A nanobody against an acylphosphatase, one substitution at a time

The surface covered here lies on an acylphosphatase from Clostridium, where the face of a helix meets a neighbouring β-strand. The helix offers an isoleucine, an asparagine and a tyrosine; the strand offers a run of alternating polar and greasy residues, with backbone groups free to hydrogen bond. The binder is a nanobody, a single antibody domain that reaches its target through three loops, CDR1, CDR2 and CDR3. The structures are computer models and the binding effects are predictions scored from those modelled interfaces; nothing here is measured.

Target sequence: MVRKSLIIKGKVQGVGFRFFNKLSCNGLMLTGFAKNLDNGDVLVEVQGNLSDIDKLINILYKGNGFCKTSSIKITDIPLNHNEKNFNMY

Starting nanobody sequence: QVQLQESGGGTVQPGGSLKLSCSAAPEPGIVVVQWGWFRQAPGQEREFVAGIIIPVSATYYADSVKGRFTISRDNAMNAVYLQMNSVKAEDTAVYYCAATQIISPIRREASYDYWGQGTQVTVSS

Folding the sequences together gives this model.
Amino acid sequence: MVRKSLIIKGKVQGVGFRFFNKLSCNGLMLTGFAKNLDNGDVLVEVQGNLSDIDKLINILYKGNGFCKTSSIKITDIPLNHNEKNFNMY
Amino acid sequence: QVQLQESGGGTVQPGGSLKLSCSAAPEPGIVVVQWGWFRQAPGQEREFVAGIIIPVSATYYADSVKGRFTISRDNAMNAVYLQMNSVKAEDTAVYYCAATQIISPIRREASYDYWGQGTQVTVSS
């Protein structure tokens, strides 16, 4: 059980990217949130098994035809105990 | 904040093999997720050789080394290697290890925040 911060640059705001993260995380049993940042980036915090977080990162790296990821900054962050959902903000 | 140490450089005959290693000592909280090998021959610009993106297990090679060089990683994820086979005179260069915590364009020097001091590889008869 780990938690990671993903700061994602690219064509990621106004294109359904946060919802794409929510659907992907629900399918992978990951909790956290996705939040638009003022500079056009998206912050994703994600918590769960490392192998499932790596699967999410691969999904985001590949994109979906509407969203395009140009970079992902990855940082280890403290767990949020009792987190049960993936929220959009 | 990440110290990189290359090793394994030296002199090798044409057609021979050499294995370069790069180890990292990241400060707490820093996660290296992307590695690159670059090289610079005298009078030339530094060029991309090979790279790896750890979370997605993707590898990339310059056309000039494809099929001859292999990038790999240590299971502990603190080191990467460059296996150099069938070496040629044009492979003579200082080889640099590079690392970043940002998944970004693999071939660009600007993608990498941390660089080693370099190790000399010399291909000679």
């Amino acid at each position: 059980m780990v938690r990671k911060s993903l700061i994602i640059k690219g064509k990621v705001q106004g294109v359904g990217f946060r919802f794409f993260n929510k659907l992907s995380c629900n399918g992978l049993m990951l909790t956290g949130f996705a939040k638009n940042l003022d500079n056009g980036d998206v912050l994703v915090e994600v918590q769960g098994n490392l192998s499932d977080i790596d699967k999410l990162i691969n999904i985001l790296y590949k994109g979906n035809g509407f969203c395009k990821t140009s970079s992902i900054k990855i940082t280890d962050i403290p767990l949020n105990h009792n987190e049960k959902n993936f929220n959009m903000y | 904040q990440v110290q990189l140490q290359e090793s394994g450089g030296g002199t090798v005959q044409p057609g021979g093999s050499l294995k370069l290693s790069c180890s990292a000592a990241p400060e707490p909280g820093i996660v290296v997720v992307q590695w690159g090998w670059f090289r610079q021959a005298p009078g030339q610009e530094r060029e991309f050789v090979a790279g790896i993106i750890i979370p997605v297990s993707a590898t990339y090679y310059a056309d000039s080394v494809k099929g001859r060089f292999t990038i790999s990683r240590d299971n502990a994820m603190n080191a990467v290697y460059l296996q150099m086979n069938s070496v040629k005179a044009e492979d003579t260069a200082v080889y640099y290890c590079a690392a970043t915590q940002i998944i970004s364009p693999i071939r660009r020097e600007a993608s990498y925040d941390y660089w080693g001091q370099g190790t000399q590889v010399t291909v000679s008869s």

Residues are numbered sequentially along each chain, so the nanobody numbers do not follow an antibody scheme. On the target, the helix residues that matter are D54, I57, N58 and Y61, and the strand runs from S70 to D76. In the starting model, the binder's CDR3 lies along that strand: the backbones of Q101 and I103 hydrogen bond with the backbones of the target's I74 and I72, and the side chain of Q101 also bonds to the I74 backbone. The side chain of I103 rests against the target's Y61 and I74, while I102 sits against K73. From CDR2, I53 and V56 meet Y61, V56 also touches N58, P55 covers I57, and Y60 hydrogen bonds to Y61. From CDR1, V31 lies against D76 and V33 against I74. This design is the first running best.

The first mutant carries three substitutions, I53L in CDR2 and Q101H and P105I in CDR3, and it scores below the running best. L53 still meets the target's Y61, and H101 keeps its place on K73 and its backbone bond with I74, but the side-chain bond from position 101 to the I74 backbone is gone. P105 only grazed the target's S70, and I105 makes no lasting contact. Because three changes arrive together, the loss cannot be assigned to any one of them. The starting design stays.

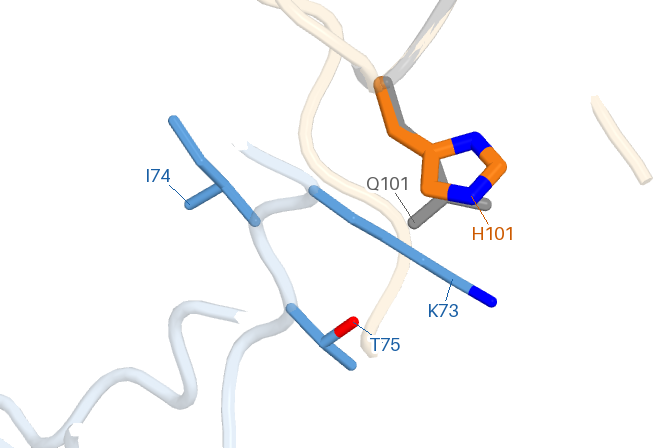
Q101H in close-up, with the old side chain in gray, the new one in orange and the target's K73, I74 and T75 in blue. The close-ups each come from a single predicted structure, whose polar contacts are dashed; the text follows the consensus of the predictions, so the two can differ.

Next comes a single substitution in the middle of CDR3, I103Q. This mutant is a far poorer predicted binder than the running best. I103 fills the space between the target's Y61 and I74, and the model finds no trustworthy placement for the glutamine, so its contacts cannot be read. A likely reason is polarity: glutamine is a poor replacement for a greasy side chain lying between a tyrosine and an isoleucine. The starting design is kept.

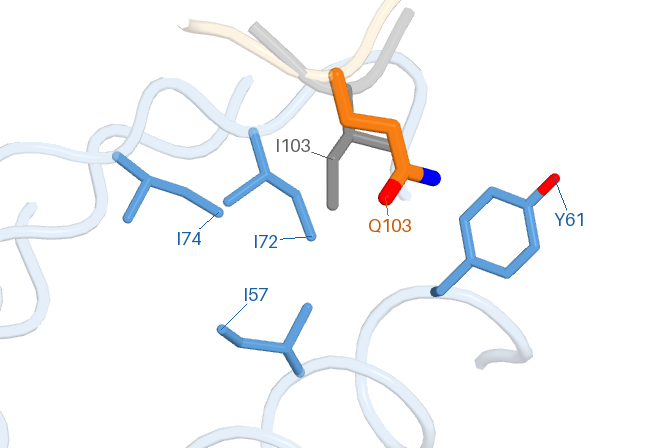
I103Q, laid onto the earlier design's pose, near the target's I57, Y61, I72 and I74.

The same position changes again in a triple mutant, V56T with I103Y and P105Y, which is expected to reduce affinity greatly. V56 had touched the target's N58 and Y61, I103 had touched Y61 and I74, and P105 had little contact to lose. None of the three new residues is placed with confidence. Tyrosine at 103 is much larger than isoleucine and may not fit, but the trial does not separate its effect from the other two. The running best is unchanged.

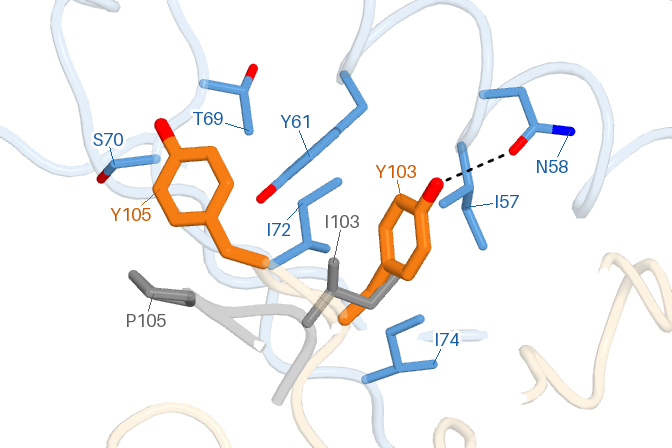
I103Y and P105Y near the target's I57, N58, Y61, T69, S70, I72 and I74.

In CDR2, the substitution P55Y gives a mutant that scores far below the running best. P55 is a compact residue lying on the target's I57. The model offers no reliable pose for the tyrosine, and its bulk is the plainest suspect. Proline stays at 55.

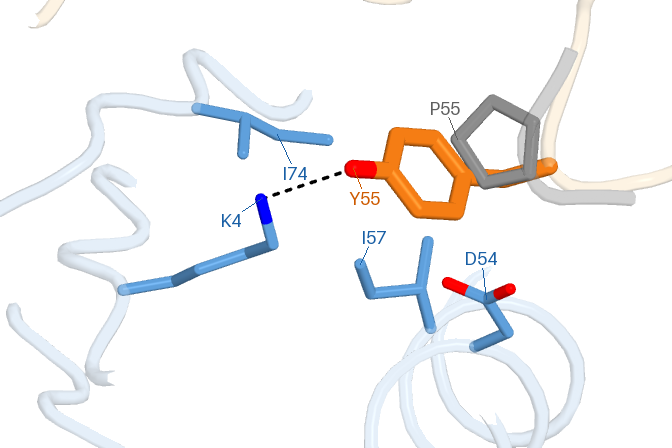
P55Y near the target's K4, D54, I57 and I74.

S104D, in CDR3, adds a negative charge, and the mutant is predicted to bind about as well as the running best. S104 makes only slight contact with the target's S70 and S71, and D104 keeps just a light touch on S70. With so little contact before or after, a small effect is unsurprising. The substitution is not carried forward.

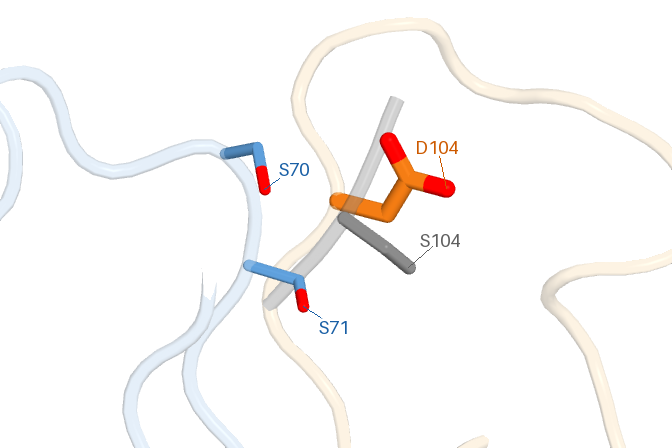
S104D near the target's S70 and S71.

Back in CDR2, I53F swaps one greasy residue for a larger, aromatic one, and the mutant is a far poorer predicted binder. I53 lies against the target's Y61, where an aromatic partner might sound attractive, yet the phenylalanine is not placed with confidence. The extra size may be more than this spot can take. Isoleucine remains at 53.

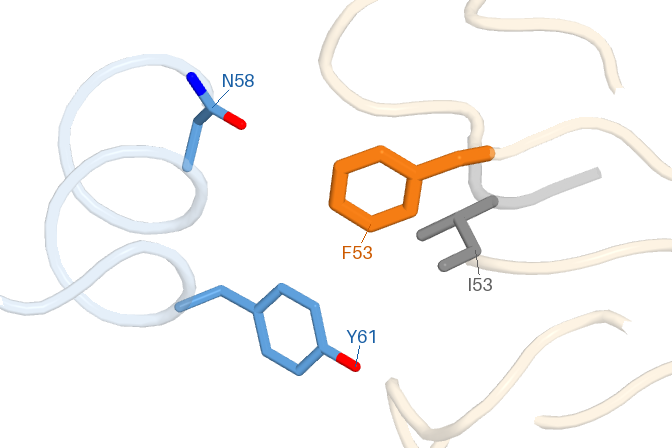
I53F near the target's N58 and Y61.

The substitution I102T, in CDR3, makes a smaller and more polar side chain, and this mutant scores above the running best. I102 had contacted only the target's K73; T102 touches both I72 and K73, and the neighbouring Q101 gains a hydrogen bond to T75. Threonine's polarity probably suits a place beside a charged lysine better than isoleucine's greasy surface does. The mutant becomes the new running best, and every later one is built with T102 unless that position is itself changed.

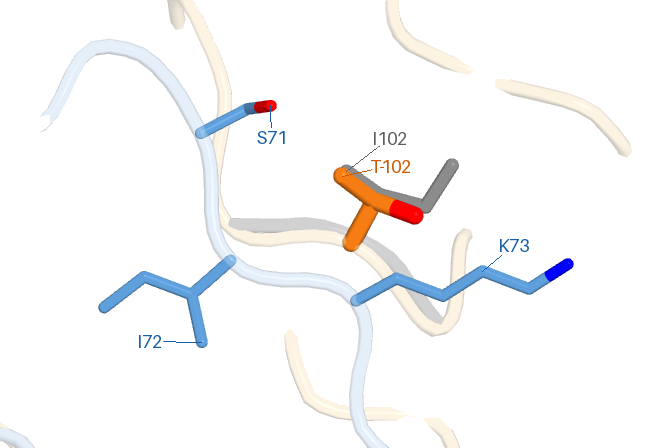
I102T near the target's S71, I72 and K73.

P55Y now returns in this new background, and again the mutant is expected to reduce affinity greatly. This time the tyrosine has a readable pose, touching the target's D54, I57 and I74 where proline touched I57 alone. More contacts do not mean a better prediction; fitting so large a side chain here may cost more than the contacts repay. The running best keeps P55.

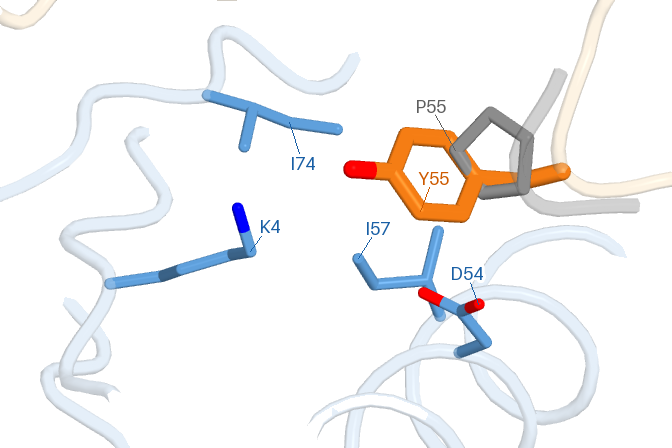
P55Y in the newer background, near the target's K4, D54, I57 and I74.

E109R reverses a charge near the end of CDR3, and the mutant scores level with the running best. Neither the glutamate nor the arginine makes a lasting contact with the target, which fits the lack of effect. E109 stays.

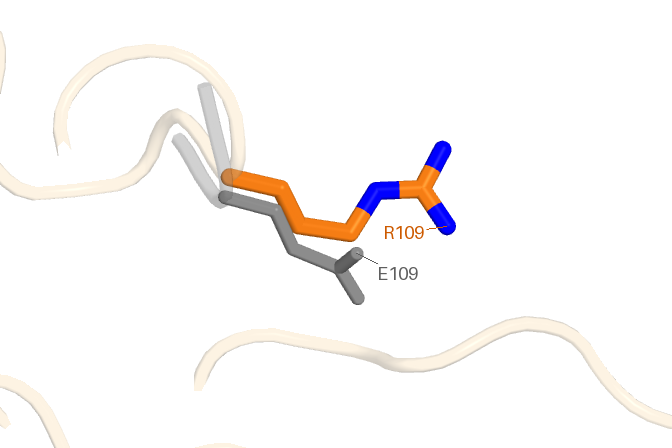
E109R, with no target residue close enough to be drawn.

At position 105, P105G removes a whole side chain, and the predicted binding is essentially unchanged. The proline only skims the target's S70 and the glycine has no lasting contact, so there is little interaction to lose. The running best carries on with P105.

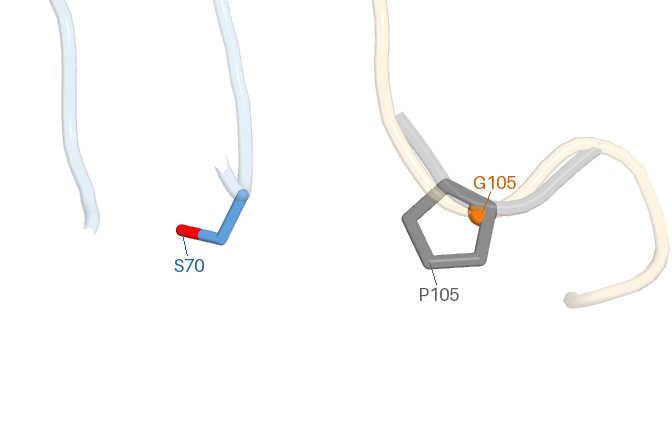
P105G near the target's S70.

CDR1 is changed at three places at once, G29R, V31Q and V33W, and this mutant is a far poorer predicted binder than the running best. Before the change, the backbone of G29 hydrogen bonds with the backbone of the target's D76, V31 lies against D76, and V33 lies against I74. None of the replacements has a dependable pose. Tryptophan is far bulkier than valine, which may matter, but the trial cannot say which substitution does the damage. All three original residues stay.

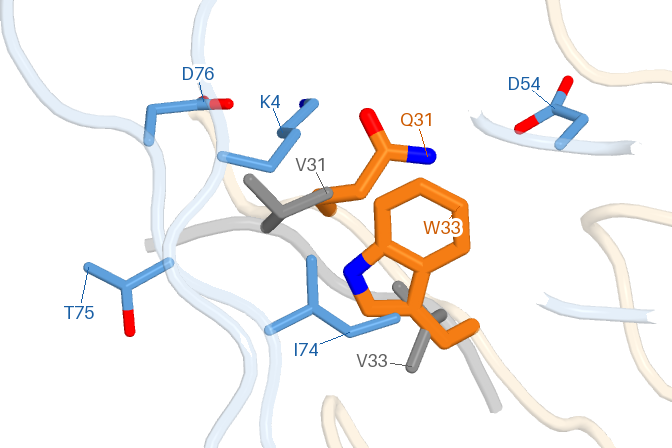
V33W and V31Q near the target's K4, D54, I74, T75 and D76.

P55M tries a flexible, greasy side chain in place of proline, and the mutant scores below the running best, though the drop is smaller than with tyrosine. M55 reaches the target's D54, I57 and I74, the same three residues that Y55 touched. Once more, wider contact brings no predicted gain, which is consistent with a preference for a compact residue. P55 is retained.

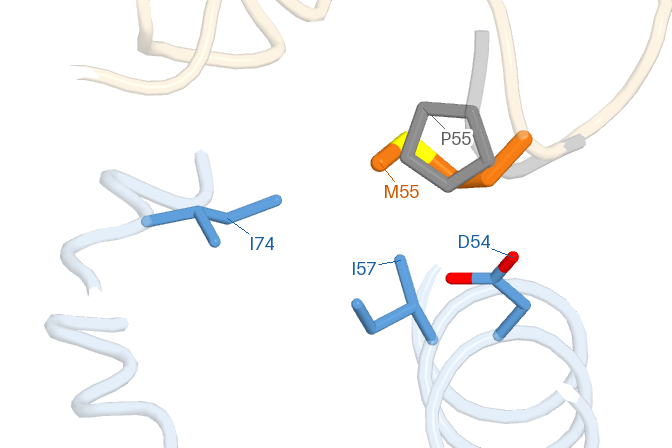
P55M near the target's D54, I57 and I74.

The next mutant combines V56I and A58K in CDR2 with Q101D in CDR3, and it is a better predicted binder than the running best. I56 keeps the contacts V56 had in that design, with the target's I57, N58 and Y61. K58, like A58, has no lasting contact. D101 stays on K73 and keeps its backbone bond with I74, but loses the side-chain bonds that Q101 made to the I74 backbone and to T75. The listed contacts therefore do not explain the gain, and it belongs to the three substitutions jointly. All three are carried forward in the new running best.

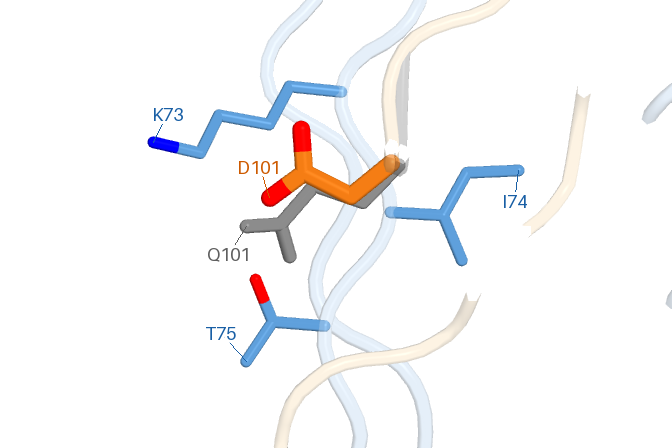
Q101D near the target's K73, I74 and T75.

V33Y, in CDR1, puts a large aromatic residue where a small greasy one was, and the mutant scores far below the running best. V33 lies against the target's I74; the tyrosine has no pose worth trusting. Here the substitution stands alone, so the loss belongs to it, and excess size is a reasonable inference. V33 stays.

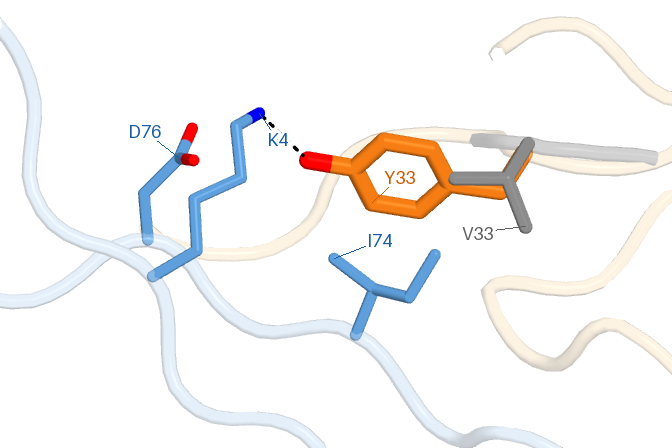
V33Y near the target's K4, I74 and D76.

T102L returns a greasy side chain to position 102, and the mutant is expected to reduce affinity greatly. L102 touches the target's S71 as well as I72 and K73, so contact is gained, not lost. As with the earlier isoleucine, a greasy residue beside K73 appears to suit this site less well than polar threonine. T102 remains.

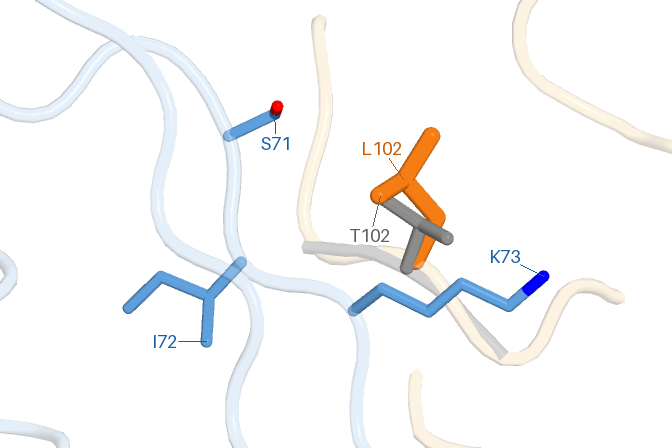
T102L near the target's S71, I72 and K73.

D101Q undoes one of the three recent substitutions, and the mutant is predicted to bind about equally well. Q101 regains its side-chain bonds to the I74 backbone and to T75 on the target, while the contact with K73 and the backbone bond with I74 persist throughout. Those extra bonds seem to add little on balance. The result also suggests that Q101D was not the main source of the earlier gain, leaving V56I, A58K or the two together. The running best keeps D101.

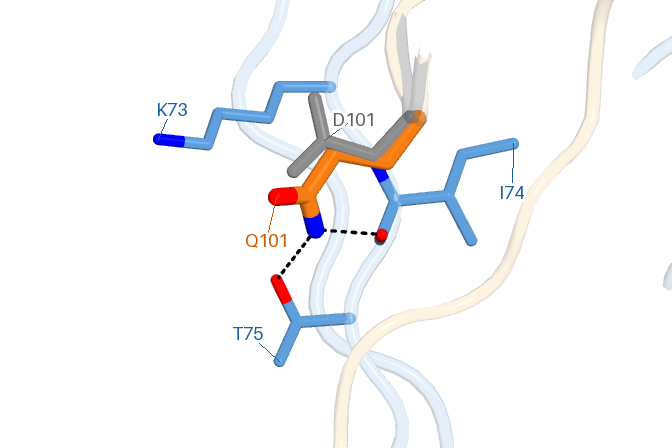
D101Q near the target's K73, I74 and T75.

Another triple mutant, G29R with D101L and I103M, is a far poorer predicted binder than the running best. The affected residues had supplied backbone bonds to the target's D76, I74 and I72, along with side-chain contacts on K73, Y61 and I74. No new residue is placed reliably. Methionine at 103 is still greasy, so polarity alone cannot account for this loss, and the three effects cannot be separated. None is kept.

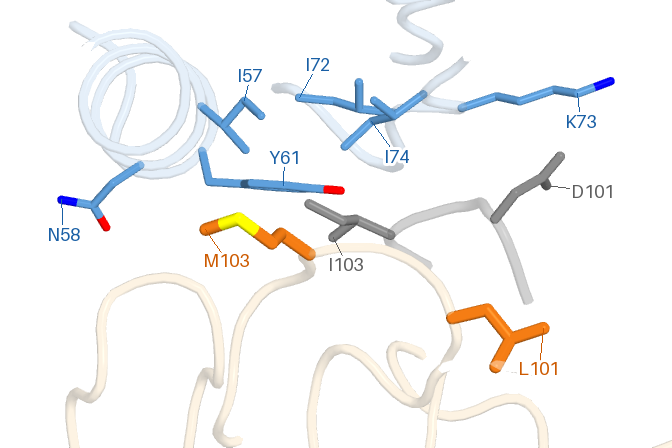
I103M and D101L near the target's I57, N58, Y61, I72, K73 and I74.

P55E, I56M and S104G are then made together, and the mutant scores far below the running best. P55 had covered the target's I57, and I56 had touched I57, N58 and Y61, whereas S104 had made only faint contact. The model gives no confident placement for the new residues. A glutamate at 55 could sit badly near the target's negatively charged D54, but the combination does not isolate that effect. The running best stands.

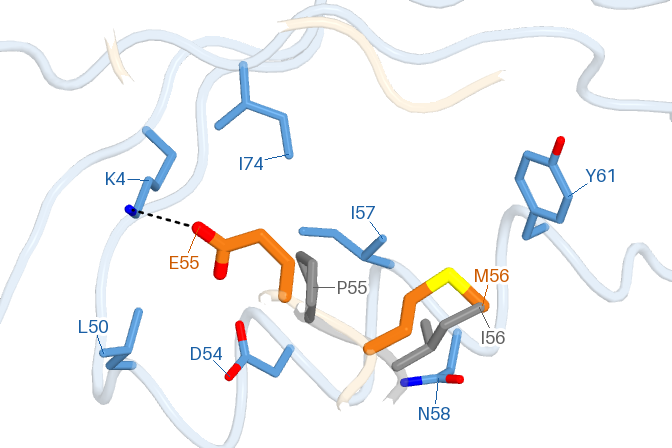
P55E and I56M near the target's K4, L50, D54, I57, N58, Y61 and I74.

The last mutant combines W35Y, I56V and D101Q, and it scores below the running best. V56 touches the same target residues as I56, neither W35 nor Y35 has lasting contact, and Q101 regains its side-chain bond to the I74 backbone. D101Q made no real difference alone, so suspicion falls on W35Y, I56V or their combination; the contacts do not decide between them.

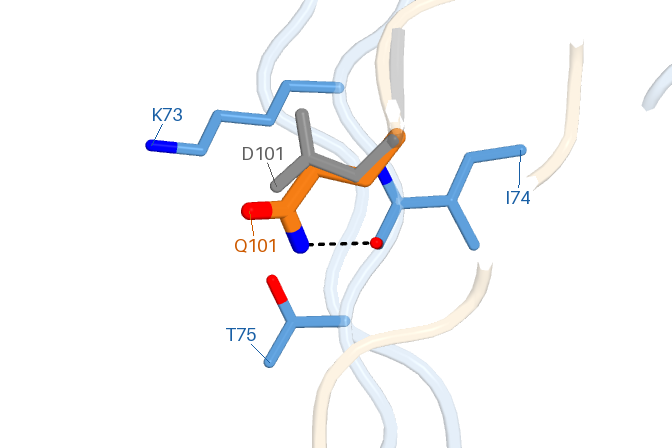
D101Q near the target's K73, I74 and T75.

The overall best is therefore the design carrying V56I, A58K, Q101D and I102T, and it is a far better predicted binder than the starting nanobody. Confidence in its modelled interface is moderate, and whether it binds in reality is unknown.

Final nanobody sequence: QVQLQESGGGTVQPGGSLKLSCSAAPEPGIVVVQWGWFRQAPGQEREFVAGIIIPISKTYYADSVKGRFTISRDNAMNAVYLQMNSVKAEDTAVYYCAATDTISPIRREASYDYWGQGTQVTVSS

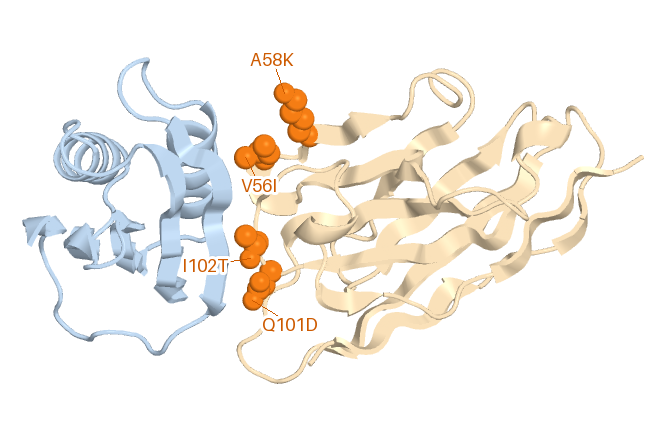
The whole final complex, with the target in pale blue, the binder in pale orange and the side chains that differ from the start as orange spheres.

What this target wants from a binder, as far as the predictions go, is a set of modest side chains that fit closely between its helix and strand. They favor isoleucine at binder position 103, against the target's Y61 and I74: glutamine alone is much worse, and tyrosine and methionine fail in combinations. They favor proline at 55, over the target's I57, since tyrosine and methionine both lose despite touching more. Isoleucine at 53 is preferred to phenylalanine against Y61, and valine at 33 to tyrosine against I74. At 102, beside K73, polar threonine is favored over isoleucine and leucine.

Other positions call for more caution. Isoleucine at 56 belongs to the best design, but its share of the gain, like that of lysine at 58, has not been isolated. Position 101 accepts aspartate or glutamine about equally, with the backbone bond to the target's I74 present in both. In CDR1, G29 and V31 contact D76, but they were changed only in company, so their own needs are unknown. At the rim, S104D, P105G and E109R each change little, so these places look tolerant but offer little improvement by those routes. The predictions advise against large aromatic residues at 33, 53 and 55, against a polar glutamine at 103, and against counting contacts as if each one were a gain.